# Fitting an antibody to the edge of a DUF493 domain

How does an antibody grip a surface made largely of small nonpolar side chains and exposed backbone, with an acidic loop in its midst? This site on a bacterial DUF493 domain-containing protein poses that problem, since polar groups that give up water need new partners. All structures and binding outcomes here are computed rather than measured.

Target sequence: MTTQPPDPKLTMVYPCAWVFKVIGADPAALRAAAAEVFGDTPCAISTSNSSRTGRYHCLNLQVAVADEATRQTFHHQLKQHAAVKLVL

Starting antibody Fv: VH: QVQLVQSGAEMKKPGSSVKVSCKASGGTYIIRAIDWVRQAPGQGLEWMGGIYLNINLTKYAEKFQGRLTITADRATNTAYMELSSLRFEDTAIYYCARIRTNPAAPNDNDYWGQGTLVTVSS VL: DIVMTQSPLSLPVTPGEPASISCRSNQSIDHPNGVGFFNWYLQRPGQSPQVLIYFISDRAPGVPDRFSGSGSGTDFTLKISRVEAEDVGVYYCMQIVGYTITFGPGTKVDIK

Predicted structure:
């Protein structure tokens, strides 16, 4: 149980579209991670400015999440994927 | 190669219920998400609801809330819909579909069942 | 309630000529509370629906390049650059926002 009161800006209304920002060295592997984690869950993909650094690439993964537990599960699964260095 | 194979046609009386099955076979797809869509004679496509197993969600179109139950059994790779309190206007072809909603998956496509005719008559 | 319209509802065509079908929704696929998709389907007589275009403009596998989709937000168009006899059937637009799916009423394409 959290000891902090909820921040009104952080209160989420579900279902909603959530954006996971994933960073990794191989953009094809990042797309494969999104396919594996989200499966048949509706997902939109775009790139962000940091994809131009040459060393690391960032994908924005917009996903329709039904509740907080689902959002946390997806975050965890992305974070555990070998292709994903960082989830923002 | 993946096929959604539906149960056969049904003749039903008003006030009864119908249960239609949708089995995924012919490939490696294990059911994760199935939508149900119906089409009354001479009419367009009408989404009824769907089941999304990986996120434990079942969603119904408002029109069918209270009469429609969608379930799935991963052990048999089969989804079901059950529509209760049947009316004459429920006469339709009922389709199950796995709709592509993730652009990250290469070479992906929709899978649609062959349809199941349900006729409601006295 | 989400309402989708299509124009025209009936489209008699001459093979070799272009055709265009419009679809309009009262809900944008860019809605911040849901991931949005827009697809086009063809249902030939006696068959299950088949996807022609997914994600507004991406042709499904095996769909000829004479089919193209465009649009954004609430307004979408399917174009056939040169109609073939095999293109006969009912064309449906379809929107997904979050987990809610809505079909347009359909456009029946027939040979004149």

Numbering is sequential along each chain. Binder residues are marked heavy or light, and all others belong to the target.

At the start, heavy Arg32 and Arg98 form salt bridges with Asp40. Heavy CDR-H3 runs along Gly39 to Ile45, while light Val35, Phe37 and Tyr99 gather around Pro42.

## Light H31D

Suppose light H31D were present. Would predicted binding weaken? No, it stays about the same.

Neither histidine nor aspartate at this CDR-L1 position makes steady contact with the target, which probably explains why the added charge matters little. The starting design stays.

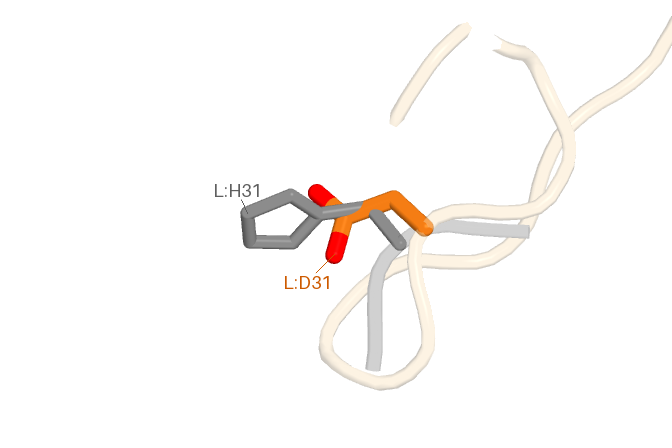
Light H31D has no target residue near enough to draw; close-ups show old side chains in gray, new ones in orange and target residues in blue. Each close-up shows one of several predicted models, with close polar atoms joined by dashes; the text follows the consensus of the predictions, so the two can differ.

## Heavy A104W, light G34D and light F37I

How should this variant rank against the best design so far in predicted binding? Below it.

In CDR-H3, heavy Trp104 keeps alanine's contacts with Ala34 and Ala35 and adds Arg31, Phe38, Cys43 and Leu61. Light Asp34 only grazes the target, and light Ile37 keeps Pro42 but loses Cys43. The extra contacts bring no net gain, and no single substitution can be blamed. None is kept.

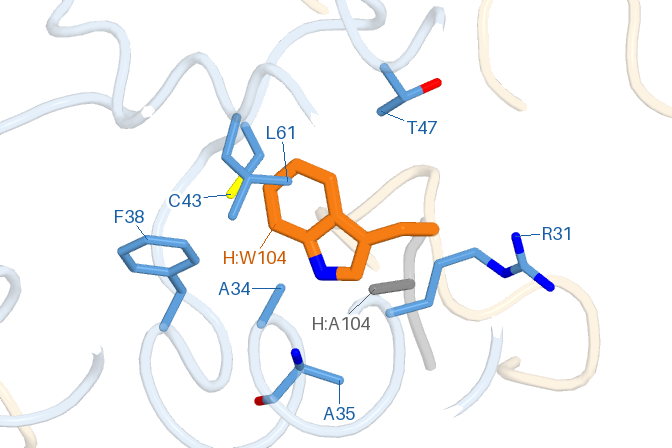
Heavy A104W with target Arg31, Ala34, Ala35, Phe38, Cys43 and Leu61.

## Heavy A33S, light G34V and light G98N

Do these substitutions reduce predicted binding? No, they increase it.

In CDR-H1, heavy Ser33 adds hydrogen bonds to Asp40, and a small hydroxyl suits a closely held carboxylate. Light Val34 bonds to Gln62 through its backbone, and light Asn98 in CDR-L3 rests against Ala64, where both glycines had only brushed the target. Any of them could contribute, and all three are carried forward.

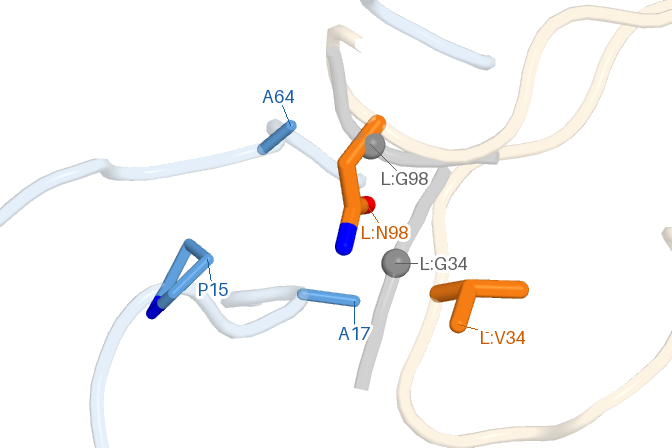
Light G98N and G34V with target Pro15, Ala17 and Ala64.

## Heavy R98V and heavy N102Y

Is this variant predicted to hold the target as well as before? No, far less well.

No reliable binding pose emerges. Valine cannot replace heavy Arg98's salt bridge to Asp40, and tyrosine may be too bulky where heavy Asn102 bonded to the Gly39 backbone. Either CDR-H3 change could be responsible, and both are dropped.

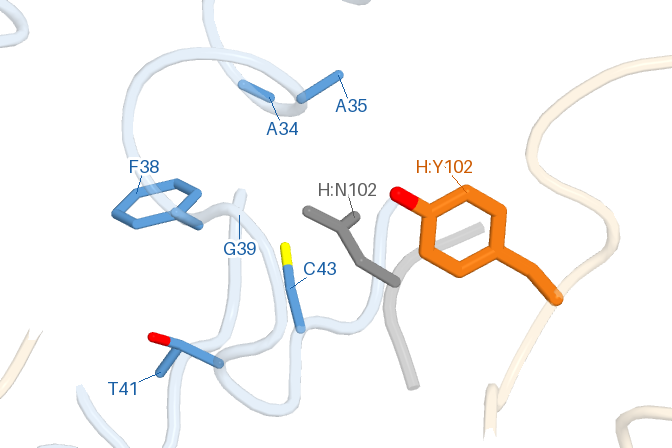
Heavy N102Y, laid onto the earlier pose, with target Phe38, Gly39, Thr41 and Cys43.

## Heavy N54T, heavy I55V and light V35R

Suppose these three were present. Would the design become a poorer predicted binder? Yes, a far poorer one.

In CDR-H2, heavy Thr54 touches Phe74 but lacks asparagine's hydrogen bonds to Thr41 and the Phe38 backbone. Heavy Val55 preserves packing on Thr70 and Phe74. Light Arg35 reaches only Ala44 and Gln62, giving up valine's fit against Ala17, Pro42, Cys43, Val63 and Ala64. A long, charged side chain seems ill suited to that mostly nonpolar patch, though the lost bonds may also count. Nothing is kept.

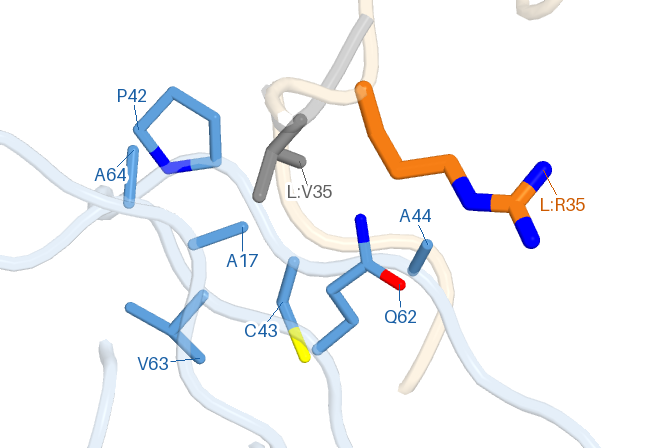
Light V35R with target Ala17, Pro42 to Ala44 and Gln62 to Ala64.

## Light P32L and light V34I

Where does this variant rank in predicted binding? Level with the best design so far.

Light Leu32 gains a backbone hydrogen bond to Gln62, and light Ile34 retains valine's. Both bonds use the main chain, so the larger side chains apparently have little to add. Neither is adopted.

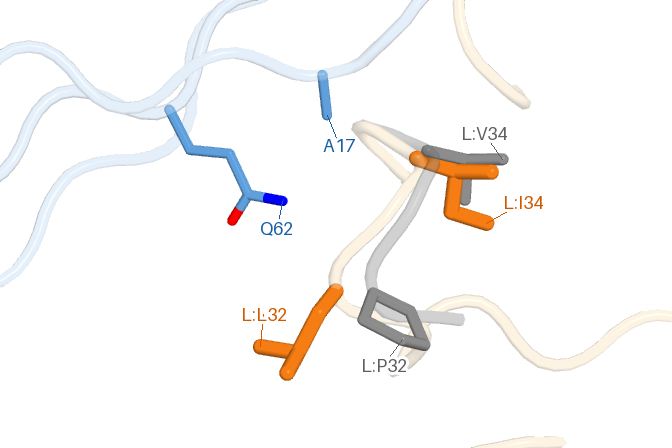
Light V34I and P32L with target Ala17 and Gln62.

## Light F37L

Does light F37L reduce predicted binding? No, it increases it.

Leucine keeps the CDR-L1 contact with Pro42 and gives up Cys43. Meanwhile heavy Pro103 packs against Cys43, and heavy Asn102 bonds to the Ala34 backbone. Removing the ring may let CDR-H3 settle more closely. Isoleucine also removed it in an earlier, weaker variant, but its different branching or the accompanying substitutions could have masked a benefit. Light F37L is carried forward.

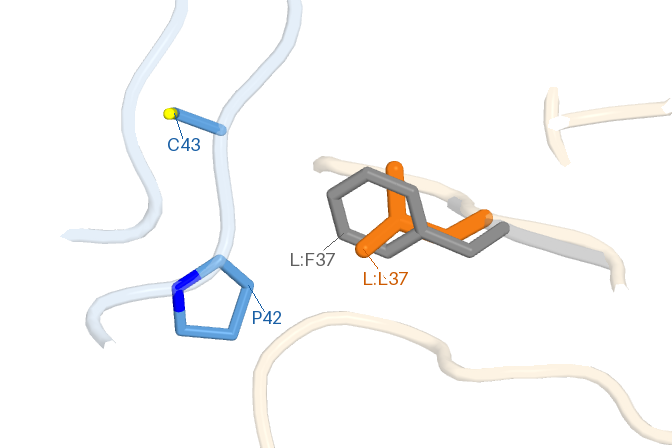
Light F37L with target Pro42 and Cys43.

## Heavy S33D, heavy T101I and light L37Y

Is this variant expected to hold on as well as before? No, it fares far worse.

The prediction settles on no dependable pose. Heavy Asp33 would face Asp40 with a like charge, heavy Ile101 lacks the hydroxyl that bonded to the Asp40 backbone, and light Tyr37 returns a ring to the space beside Pro42. Each is a plausible liability, and all are discarded.

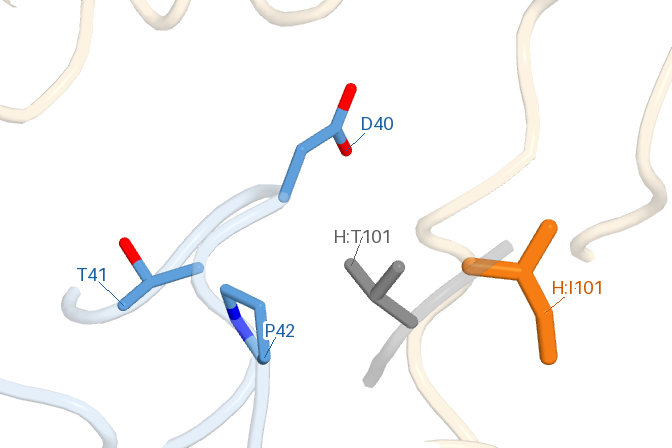
Heavy T101I, laid onto the earlier pose, with target Asp40, Thr41 and Pro42.

## Heavy Y29G, heavy Y52F and light Y99K

Suppose these were introduced. Would predicted binding suffer? Yes, greatly.

Heavy Gly29 loses tyrosine's hydrogen bond to Asp40, while heavy position 52 only skims Asp40 with either ring. In CDR-L3, light Tyr99 covered Pro15, Pro42, Ala64 and Ala66 and bonded to the Ala64 backbone, whereas lysine keeps only Pro42. Losing that broad aromatic face is a likely cost, although heavy Arg32's salt bridge also disappears. The variant is set aside.

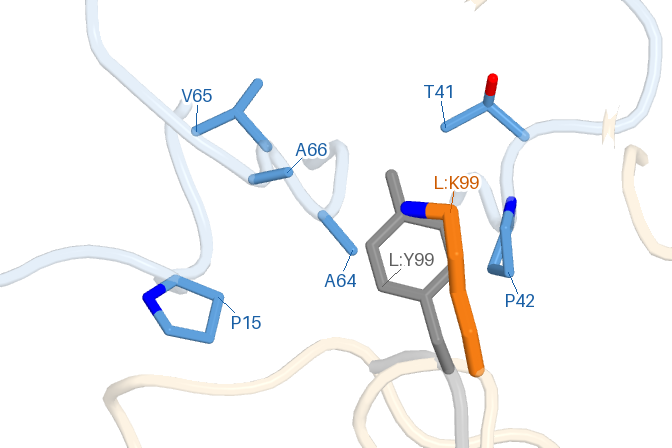
Light Y99K with target Pro15, Pro42, Ala64 and Ala66.

## Light N98Y

How does light N98Y compare with the best design so far in predicted binding? It ranks below it.

Tyrosine keeps Ala64 and adds Cys16 and Ala17. However, light Asn33 loses its backbone pairing with Ala17, and heavy Asn54 loses its bonds to Phe38 and Thr41. The ring seems to gain local packing by unsettling the wider interface. Light Asn98 stays.

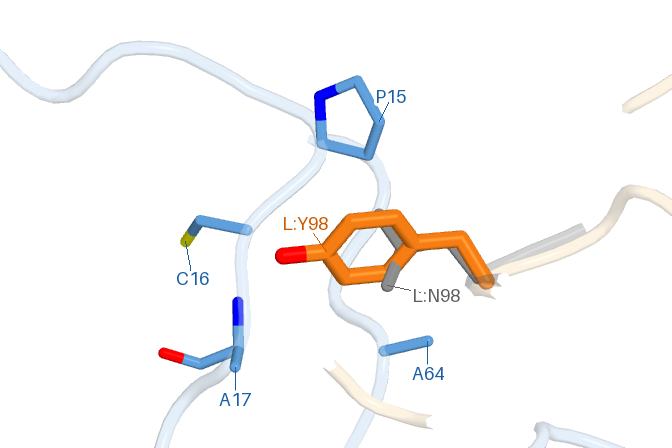
Light N98Y with target Pro15, Cys16, Ala17 and Ala64.

## Light G36S

Does light G36S lower predicted binding? No, binding holds.

Neither residue steadily touches the target from this CDR-L1 position. Light Val34's backbone bond to Gln62 disappears without evident cost, suggesting that it is dispensable. Glycine is retained.

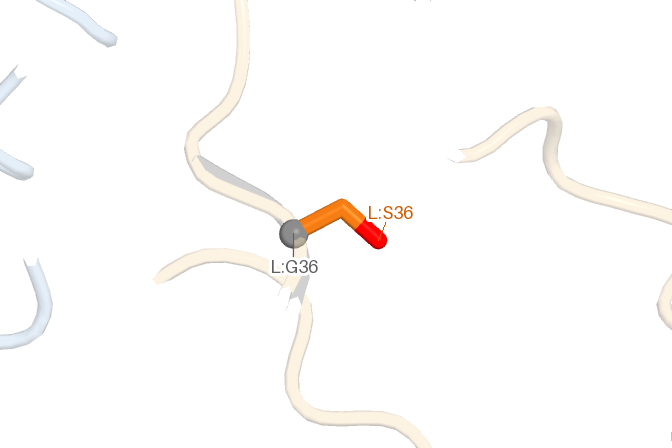
Light G36S, with no target residue near enough to draw.

## Heavy N54L, heavy R98K and light V35F

Is the modelled grip as good as before? No, it is far weaker.

Heavy Leu54 cannot make asparagine's bonds to Phe38 and Thr41. Heavy Lys98 keeps the Asp40 salt bridge, but heavy Asp108 now lies near Asp40, like charge against like. Light Phe35 trades Val63 for Ala44, and neighboring light Asn33 and Val34 lose their backbone bonds. Preserving charge and nonpolar character may not suffice when shapes change. All three are dropped.

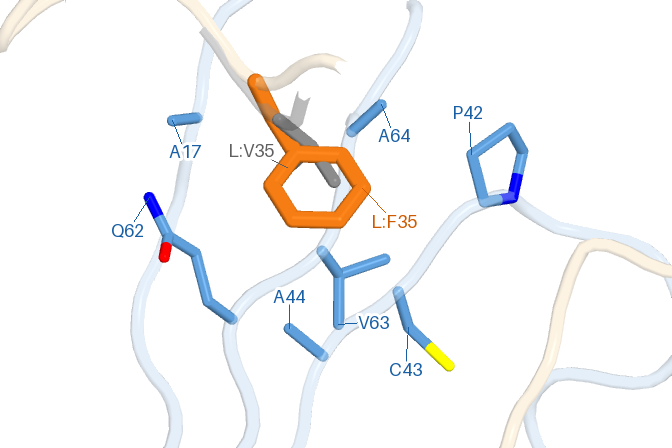
Light V35F with target Ala17, Pro42 to Ala44 and Gln62 to Ala64.

## Heavy Y29F and heavy P103E

Suppose this pair were present. Would the design be a poorer predicted binder? No, a better one.

Heavy Phe29 gives up the hydrogen bond to Asp40. Where proline simply packed on Cys43 and Ile45, heavy Glu103 bonds to Arg31 and Cys43 through its backbone, and its side chain packs on Ile45 and bonds to that residue's backbone. Proline has no backbone NH, so replacing it plausibly improves pairing with this strand edge, though the two substitutions are not tested separately. Heavy Ile55 leaves Thr70 and Phe74. Both substitutions are carried forward.

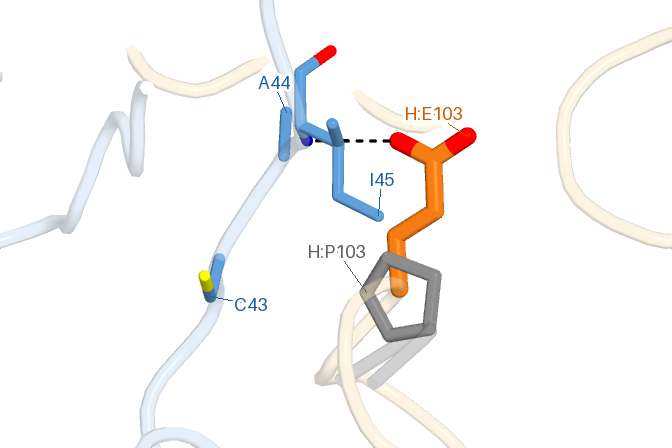
Heavy P103E with target Cys43, Ala44 and Ile45.

## Heavy S33K, heavy Y52R and light Y99D

Where should this variant rank in predicted binding? Below the best design so far.

Heavy Lys33 and Arg52 bring positive charge toward Asp40, yet neither forms a salt bridge, and serine's hydrogen bond and tyrosine's packing there are lost. Light Asp99 merely grazes Pro42, abandoning Pro15 and Ala64. Opposite charges apparently need suitable geometry to help, and the lost light-chain ring may cost as well. None is kept.

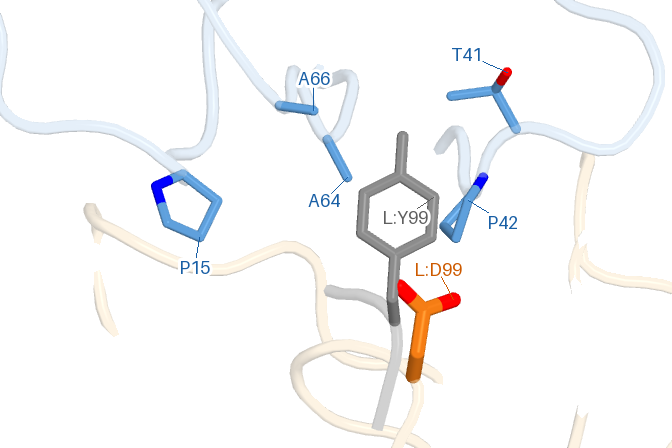
Light Y99D with target Pro15, Pro42, Ala64 and Ala66.

## Heavy R32T, heavy T101E and light L37P

Do these substitutions reduce predicted binding? Yes, sharply.

No trustworthy pose is found. Heavy Thr32 shortens a side chain that lay across Gly39 and Asp40, and heavy Glu101 replaces a hydrogen-bond donor with an acid beside Asp40. Proline could distort CDR-L1 where light Leu37 now rests on Ala44. Their effects cannot be separated, and all are discarded.

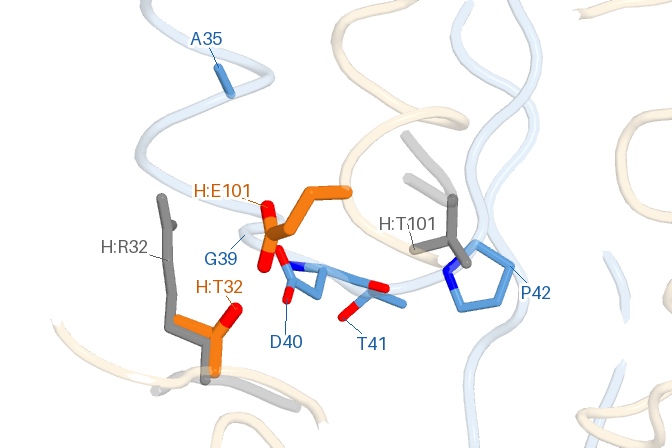
Heavy T101E and R32T, laid onto the earlier pose, with target Ala35 and Gly39 to Pro42.

## Heavy N102G, light V35L and light Y99D

Is this variant predicted to keep its hold? No, it binds far less well in the model.

Its placement is uncertain. Glycine removes the heavy Asn102 side chain that met Gly39 and Cys43, while light Leu35 and Asp99 alter the two broad contacts around Pro42 and Ala64. Disturbing several supports together probably explains the drop. Nothing is adopted.

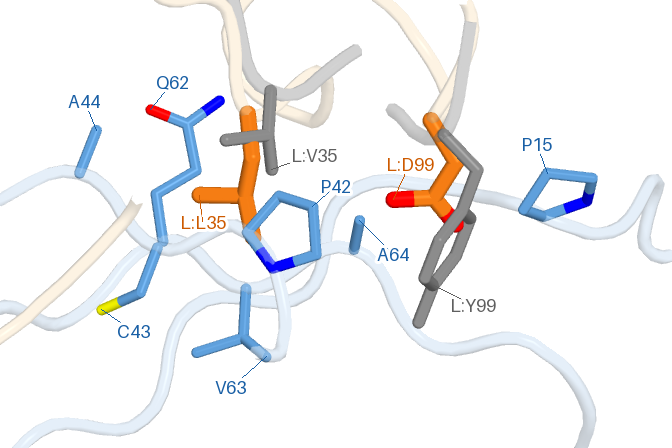
Light V35L and Y99D, laid onto the earlier pose, with target Pro15, Pro42 to Ala44 and Gln62 to Ala64.

## Heavy Y52W, heavy R98D and light N98Y

Suppose these three were made. Would predicted binding fall? Yes, a long way.

The antibody takes a different pose. Heavy Trp52 and Asp98 both lose touch with Asp40, and light Tyr98 moves from asparagine's place on Ala64 to Val13 and Cys16. Charge reversal beside Asp40 is a likely cause, though light N98Y is unfavorable even alone. The variant is dropped.

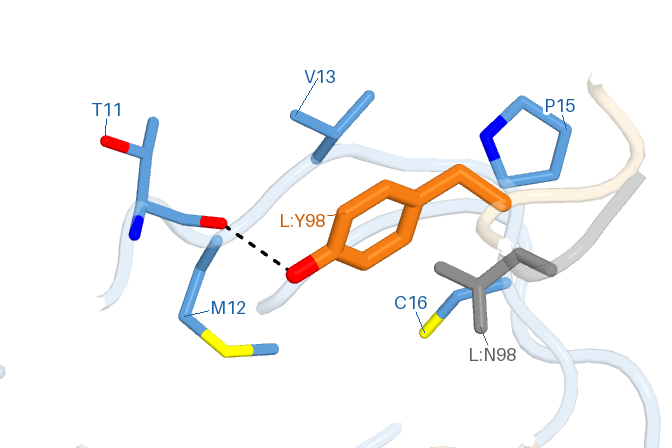
Light N98Y, with the old binder laid onto the new pose, beside target Val13, Pro15 and Cys16.

## Heavy N109D and light H31D

How does this pair rank in predicted binding? Level with the best design so far.

Heavy position 109 in CDR-H3 makes no steady contact with either side chain, and light position 31 only brushes Gln62. Light Pro32 gains a backbone bond as light Asn33 loses one. These peripheral charges seem tolerated, but neither is kept.

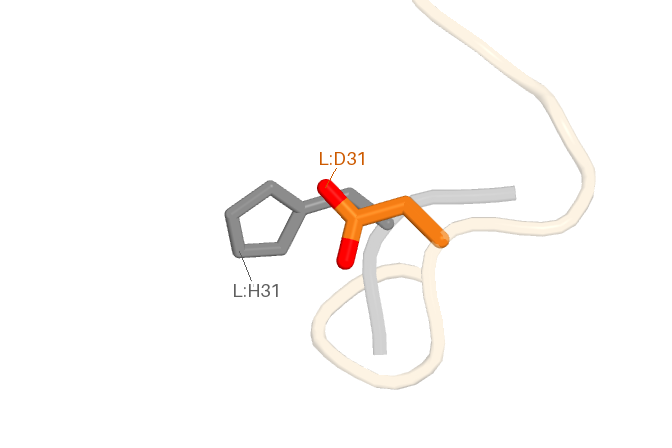
Light H31D, with no target residue near enough to draw.

## What this target wants

The overall best design carries heavy Y29F, A33S and P103E with light G34V, F37L and G98N. It is predicted to bind far better than the start, with a confidently modelled interface.

Final sequence: VH: QVQLVQSGAEMKKPGSSVKVSCKASGGTFIIRSIDWVRQAPGQGLEWMGGIYLNINLTKYAEKFQGRLTITADRATNTAYMELSSLRFEDTAIYYCARIRTNEAAPNDNDYWGQGTLVTVSS VL: DIVMTQSPLSLPVTPGEPASISCRSNQSIDHPNVVGLFNWYLQRPGQSPQVLIYFISDRAPGVPDRFSGSGSGTDFTLKISRVEAEDVGVYYCMQIVNYTITFGPGTKVDIK

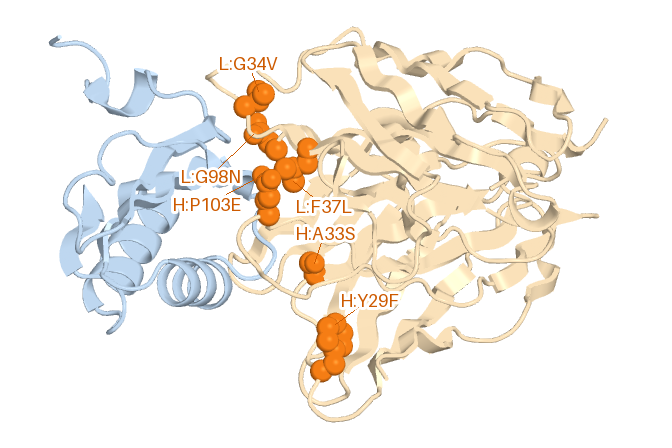
The final complex, with the target in pale blue, the binder in pale orange and side chains that differ from the start as orange spheres.

The predictions favor surrounding Asp40 with well-placed partners: heavy Arg98 for the salt bridge, Ser33 for a hydrogen bond, and Arg32 and Tyr52 for packing. The exposed backbone from Phe38 to Ile45 suits polar heavy Asn54, Thr101, Asn102 and Glu103. Around Pro42 and Ala64, the favored light residues are compact nonpolar Val35 and aromatic Tyr99, with leucine preferred to phenylalanine at 37 and asparagine to tyrosine at 98.

The predictions discourage acids facing Asp40, charges at light 35 or 99, and added bulk that displaces hydrogen bonds. Only the preferences at light 37 and 98 come from single substitutions, and the rest are inferred from combinations and contacts.